Substitutions in a nanobody against ImpM

The target was the type VI secretion system protein ImpM, from the Telluria group.

Target sequence: MTGYFGKVSTLGDFVSRGLPDGLVAAWDGWLQQCIHASQLQLGDQWLDHYLTSPVWRFAISPGVLGPEGLGGVMMPSVDRVGRYFPLMIGAVGAPPLLDWFHKHGAWYDAIEDLARASLDAGFRLAQFDELPEPGVAVDVRVVLIDGMWRFALDEGVGERVVAAALQGHSLWWTEGSPRVGPSMLVCAGLPRGQRFAEMLNGS

Starting nanobody, numbered sequentially along the chain: EVQLVESGGGLVQPGGSLRLSCAASGGTFPGYLMGWFRQAPGKEREFVAAIYMSRGSTAYADSVKGRFTISADNSKNTAYLQMNSLKPEDTAVYYCAKMLFDRVDDWGQGTLVTVSS

The predicted pose of the binder on its target:
Amino acid sequence: MTGYFGKVSTLGDFVSRGLPDGLVAAWDGWLQQCIHASQLQLGDQWLDHYLTSPVWRFAISPGVLGPEGLGGVMMPSVDRVGRYFPLMIGAVGAPPLLDWFHKHGAWYDAIEDLARASLDAGFRLAQFDELPEPGVAVDVRVVLIDGMWRFALDEGVGERVVAAALQGHSLWWTEGSPRVGPSMLVCAGLPRGQRFAEMLNGS
Amino acid sequence: EVQLVESGGGLVQPGGSLRLSCAASGGTFPGYLMGWFRQAPGKEREFVAAIYMSRGSTAYADSVKGRFTISADNSKNTAYLQMNSLKPEDTAVYYCAKMLFDRVDDWGQGTLVTVSS
Repeated sequence: MTGYFGKVSTLGDFVSRGLPDGLVAAWDGWLQQCIHASQLQLGDQWLDHYLTSPVWRFAISPGVLGPEGLGGVMMPSVDRVGRYFPLMIGAVGAPPLLDWFHKHGAWYDAIEDLARASLDAGFRLAQFDELPEPGVAVDVRVVLIDGMWRFALDEGVGERVVAAALQGHSLWWTEGSPRVGPSMLVCAGLPRGQRFAEMLNGS
Repeated sequence: EVQLVESGGGLVQPGGSLRLSCAASGGTFPGYLMGWFRQAPGKEREFVAAIYMSRGSTAYADSVKGRFTISADNSKNTAYLQMNSLKPEDTAVYYCAKMLFDRVDDWGQGTLVTVSS
């Protein structure tokens, strides 16, 4: 189910719907840490870099934010009283991680457009009542044998090897911004808080 | 629908100054930025400066920090780019932009700035 968490410009507090409470708590905790670390690193330049930072599309493996996997968008945002915090729109799912990138582009386009619409002066939160769904994902099972992986040797083994190698990882990609070129990040777990400044400014 | 009207471009000698203006009409929303990008011949369009219209917060490309100042007059829905200590490499078509953080939603027509002796 597609849901959201973060700040929208027409409301004065955090908004949240449609995502597991534990996932939202983990996402919030991680992002608060990232914002804090990046503020220490960038000092007076933090807002400079945040104001022109990109929308990131992402895919997060199960086991990173809790038992669920998550795909979605993270957009720089602001609340009604001018406090900056990103808006996330995302859906719980556990396809092979690269399937988010390769097979769901139209869904990412749609939820990115919806996230950006939240900055409109006439935006109403009810516009998020019926978010598009990405579809059903199939999980790949891998047996670890004392540090060695075994795969059936058949058509598609390469994709299964890649899927196994990306377990516990997240993918983040963007079409770019004034400071960040088009790119994809591959991270064990989530981007570390100390690396979040690089997502704002491309350093 | 937003319309952006630029003015202030022209020919100036190295070390000189120019002030660009960009008036926006046709709509508003909280949190938008007004910005300037530039495109030199044969190069990609690059970010120059932006201002968060409702709060006055600013962002600058490293290549113009300390020389260019962006400002806003909210009563006229207008952003200004004061360009000082101009160099020949500042020669470009300058485009006003209405931005939602990373994305330009509307572009102006462009105004040519030529820095030459």

The structures and binding effects described here, however plausible, were computed rather than measured.

Step 1 introduced M99K, and with it the binder was predicted to underperform the starting design. Met99 in CDR3 had rested against the target's Pro178. The lysine variant could not be placed with confidence, perhaps because a charge suited that nonpolar contact poorly.

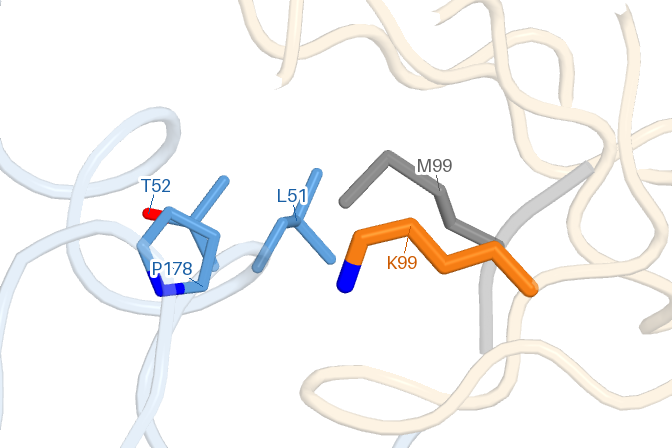
M99K, with the old side chain in gray, the new one in orange, and the target's Leu51, Thr52 and Pro178 in blue. Only one of the repeated predictions is pictured each time, with dashes for its possible hydrogen bonds; some don't hold up in repeat predictions, and the text doesn't count them.

In step 2, the A59H variant was predicted to bind much more weakly. Ala59 in CDR2 had sat against the target's helical Asp48, possibly leaving no room for a ring, though no reliable complex emerged to show this.

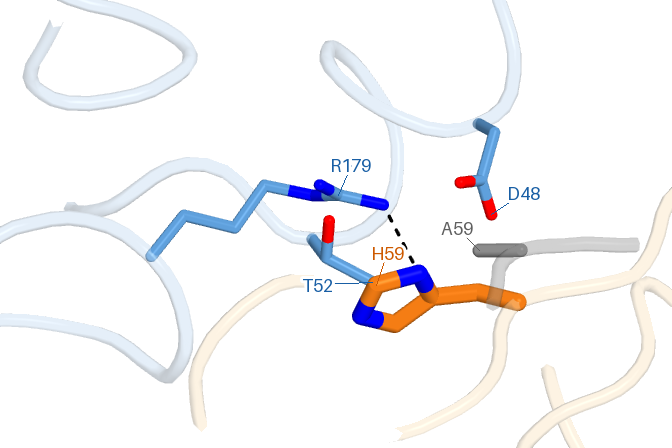
A59H with the target's Asp48, Thr52 and Arg179.

For R55H in step 3, predicted affinity rose. Arg55 in CDR2 had packed only against the target's Gly82. Histidine lay along that loop at Val78, Arg80, Val81 and Gly82, and hydrogen-bonded to the backbone of Asp79. A compact, polar ring probably fitted the loop better than a long, charged chain. This variant became the best design so far.

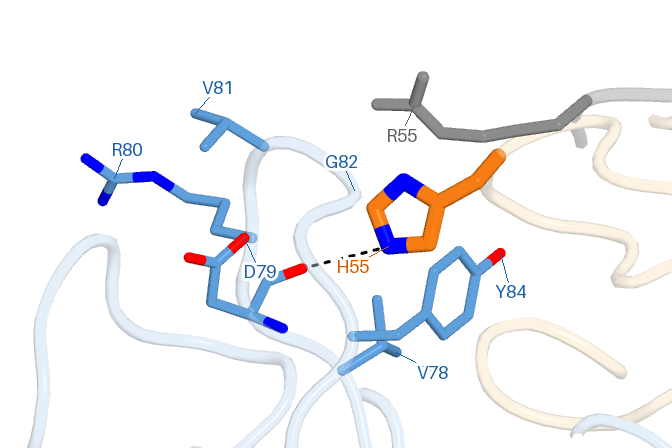
R55H with the target's Val78 through Gly82 and Tyr84.

With F29D+Y52L+L100Y introduced in step 4, predicted affinity rose sharply. In CDR1, Phe29 had made no lasting contact, whereas Asp29 met the target's Asp120 and Ala121 and hydrogen-bonded to the Ala121 backbone. In CDR2, Tyr52 had touched the target's Val78, while Leu52 settled against Leu51 and Tyr84, which are natural partners for a nonpolar side chain. In CDR3, Tyr100 kept the leucine's contacts with the target's Arg116 and Leu119. No one substitution could be credited, and all three were carried forward.

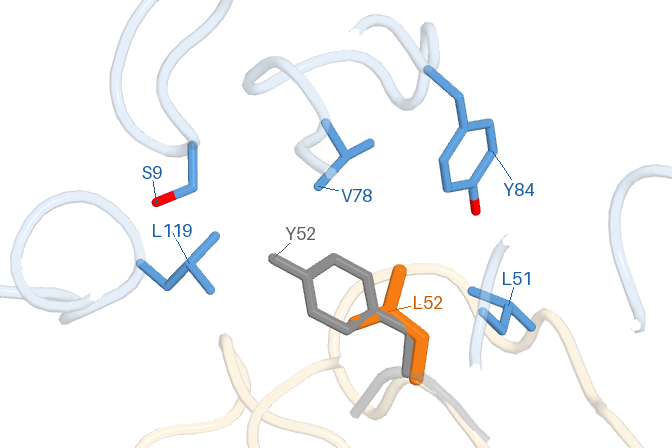
Y52L with the target's Ser9, Leu51, Val78, Tyr84 and Leu119.

With H55R in place in step 5, the binder was predicted to fall far short of the best design so far. His55 had nestled against the target's Val81 and Gly82, but the restored arginine only grazed Gly82. This supported the idea that the ring's fit to the loop mattered.

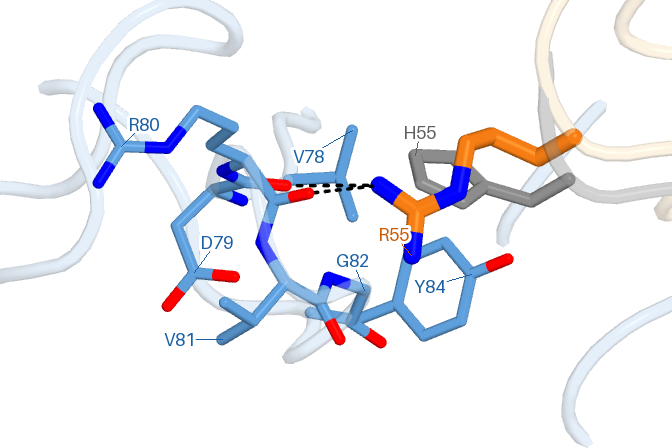
H55R with the target's Val78 through Gly82 and Tyr84.

In step 6, the L33R+F101Y+R103I variant was expected to bind far more weakly. Leu33 in CDR1 had touched the target's Leu51. In CDR3, Phe101 had packed among the target's Tyr50, Leu51, Pro76, Ser77 and Leu119, and Arg103 had lain against its Arg116. Adding a charge and a hydroxyl to largely nonpolar contacts may have been costly, but the variant had no dependable binding geometry and the three effects could not be separated.

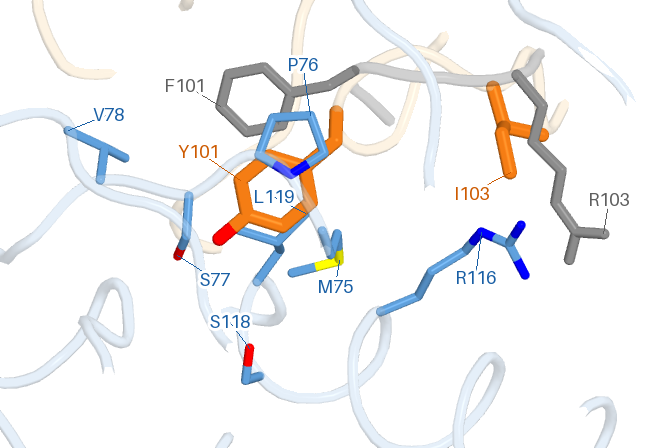
F101Y+R103I, with the variant laid onto the earlier design's pose, beside the target's Met75 through Val78, Arg116, Ser118 and Leu119.

For D102R in step 7, predicted affinity stayed about level. Asp102 in CDR3 had touched the target's Pro54 and Val55 and formed a salt bridge with Arg116, while lying near the like-charged Glu112. Arginine gave up these interactions and lay against Arg116, positive beside positive. Relief from Glu112 and contacts gained elsewhere, such as the binder's Met99 with the target's Pro178, may have offset the loss. Asp102 was retained.

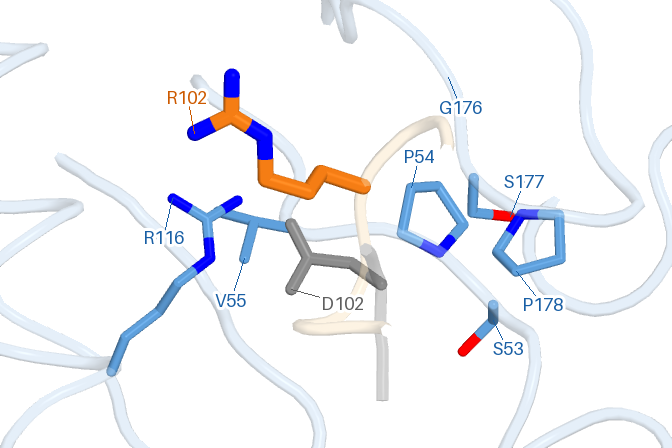
D102R with the target's Ser53 through Val55, Arg116 and Gly176 through Pro178.

With F101G+D102T+R103K introduced in step 8, computed affinity fell steeply. Gly101 only brushed the target where the phenyl ring had packed extensively. Thr102 traded the salt bridge with the target's Arg116 for contacts with Thr52, Ser53 and Ser177, including a hydrogen bond to the Ser53 backbone. Lys103 stayed beside Arg116 and paired with the target's Glu175. The new polar contacts evidently did not make up for the combined losses.

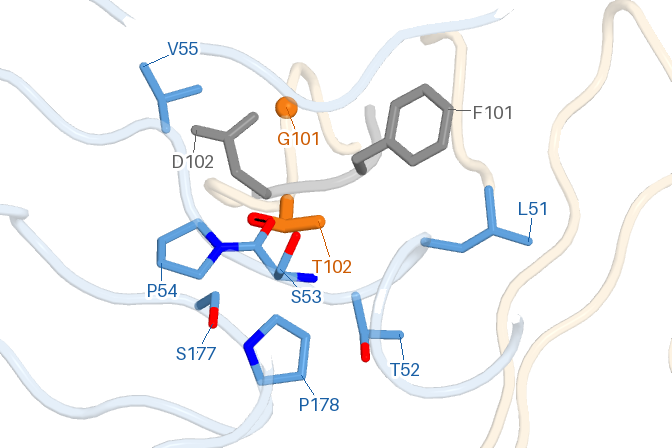
F101G+D102T with the target's Leu51 through Val55, Ser177 and Pro178.

With F101L alone in step 9, the binder was predicted to do much worse than the best design so far. Leucine kept the target's Pro76 and Leu119 and reached Met75, but lost Tyr50, Leu51 and Ser77. Being hydrophobic was apparently not enough, as the site seemed to need the breadth of an aromatic ring.

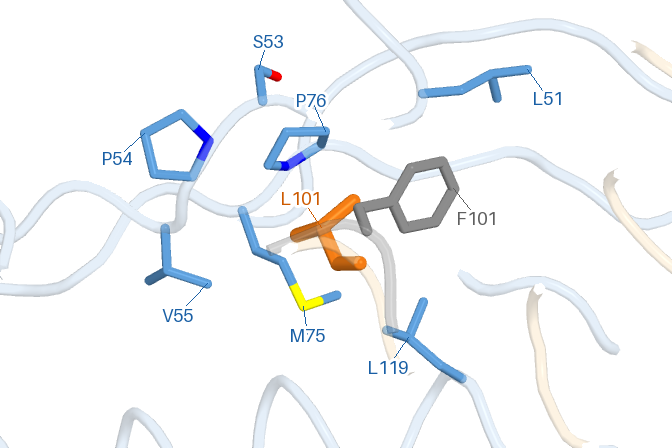
F101L with the target's Leu51, Ser53 through Val55, Met75, Pro76 and Leu119.

In step 10, the F101V variant was predicted to bind much more weakly. The still smaller valine touched the same target residues as leucine had, and likewise missed Tyr50, Leu51 and Ser77. Both variants also loosened the binder's Leu52 from the target's Leu51, suggesting that Phe101 helped to seat CDR2.

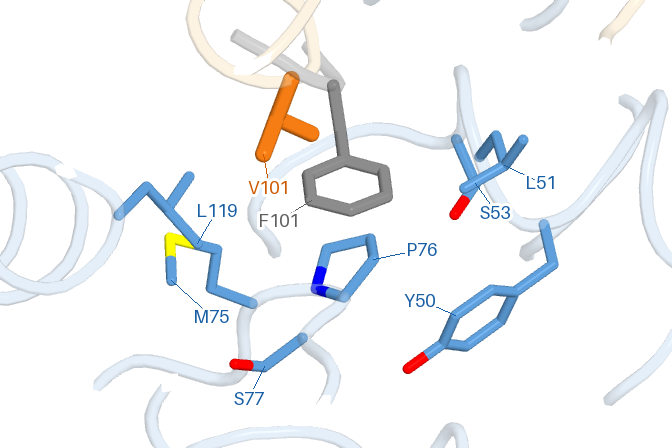
F101V with the target's Tyr50, Leu51, Ser53, Met75 through Ser77 and Leu119.

For R103Q in step 11, predicted affinity dropped sharply. Glutamine stayed against the target's Arg116, replacing the like-charge pairing with a hydrogen bond, so the local contacts did not explain the result. Farther away, the binder's Phe47, Leu52 and Ser57 lost contact with the target's Pro178, Leu51 and Leu47, respectively.

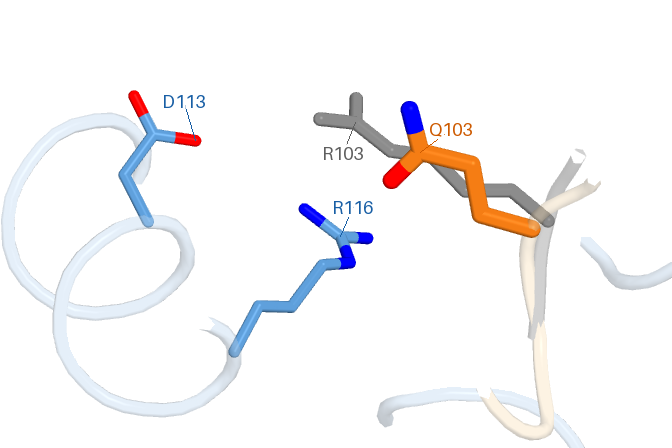
R103Q with the target's Asp113 and Arg116.

With R103I introduced on its own in step 12, computed affinity fell heavily. Isoleucine also packed against the target's Arg116, and the same distant contacts disappeared. Since neither a polar nor a nonpolar neutral side chain replaced Arg103, its charge or reach probably mattered, perhaps because the target's acidic Glu112 lay on the same helix as Arg116.

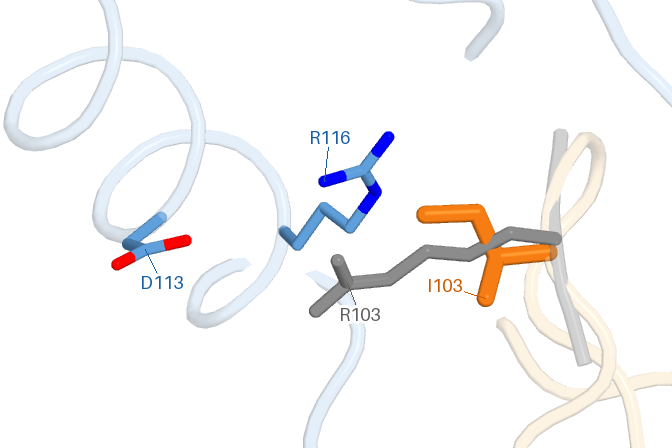
R103I with the target's Asp113 and Arg116.

With T58A in place in step 13, the binder was predicted to underperform the best design so far. Threonine and alanine alike only skimmed the target's helix around Asp48 and Leu51. The neighboring Leu52 and Ser57 of the binder lost packing on that helix, so Thr58 may have acted indirectly, by supporting the shape of CDR2.

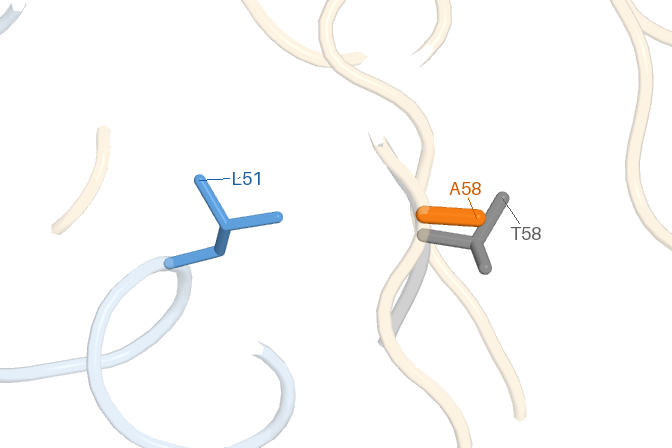
T58A with the target's Leu51.

In step 14, the H55G variant was expected to bind far more weakly. Glycine left no side chain to meet the target's Val81 and Gly82, and the binder's placement became uncertain. Taken with the arginine results, this suggested that histidine contributed useful contacts of its own, beyond simply removing a charge.

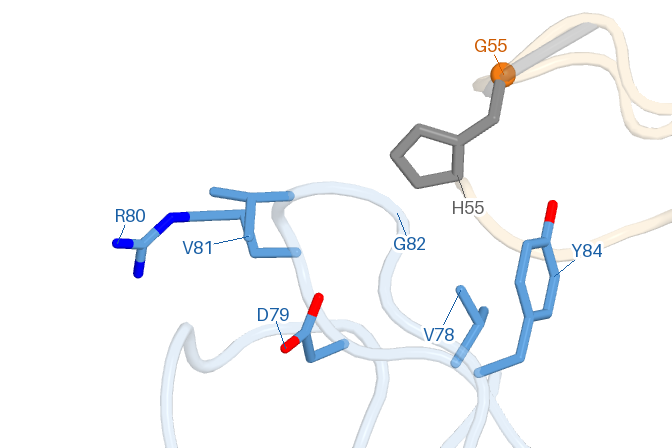
H55G, with the variant laid onto the earlier design's pose, beside the target's Val78 through Gly82 and Tyr84.

For Y32K in step 15, predicted affinity rose. Tyr32 in CDR1 had made no consistent contact, whereas lysine laid its chain against the target's Leu119 and formed a salt bridge with Asp120. The binder's Tyr100 also gained contact with Asp120, while its Asp105 came near that same negative charge. Lysine probably suited this spot by offering both a nonpolar stem and a positive tip, and it was kept.

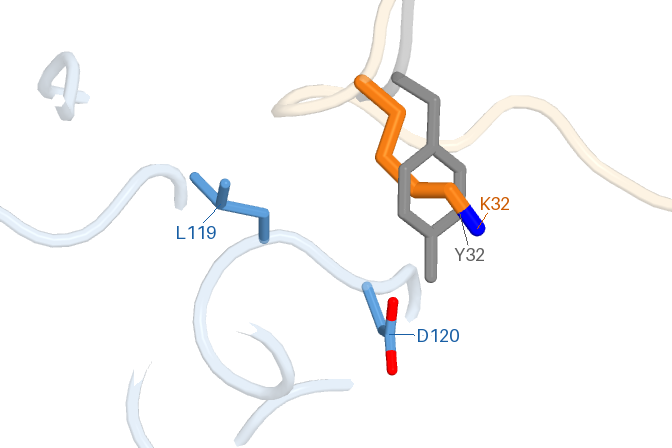
Y32K with the target's Leu119 and Asp120.

The best design overall carried F29D+Y32K+Y52L+R55H+L100Y. It had a confidently modelled interface and was predicted to bind far more strongly than the starting nanobody.

Final sequence: EVQLVESGGGLVQPGGSLRLSCAASGGTDPGKLMGWFRQAPGKEREFVAAILMSHGSTAYADSVKGRFTISADNSKNTAYLQMNSLKPEDTAVYYCAKMYFDRVDDWGQGTLVTVSS

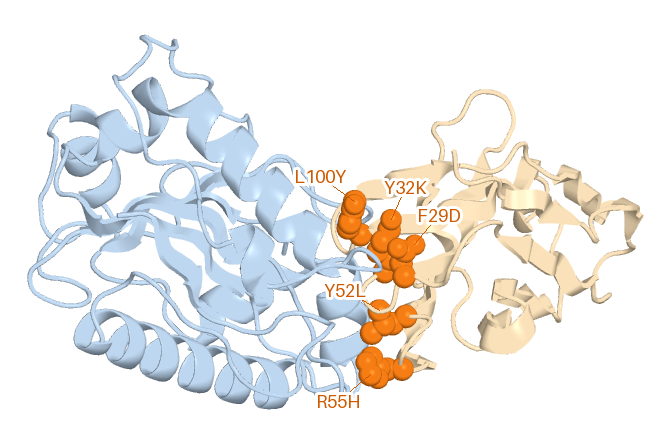
The whole final complex, with the target in pale blue, the binder in pale orange, and the side chains that differ from the start as orange spheres.

Taken together, the predictions favored a binder with phenylalanine at position 101, spanning the target's Tyr50, Leu51, Pro76, Ser77 and Leu119. They favored histidine at 55 for the target's loop from Asp79 to Gly82, and lysine at 32 for its Leu119 and Asp120. Arginine was preferred at 103, where in the final model it formed a salt bridge with the target's Glu112 despite lying beside Arg116. The binder's Asp29, Leu52 and Tyr100 were favored as a set, supplying a backbone hydrogen bond, nonpolar packing and aromatic contact, though their separate contributions remained unknown.

The predictions argued against shrinking the binder's Phe101, replacing Arg103 with glutamine or isoleucine, and putting arginine or glycine at 55. They also favored keeping the small Ala59, the uncharged Met99 and the seemingly peripheral Thr58. Position 102 tolerated a charge reversal, a reminder that a modelled salt bridge need not be essential.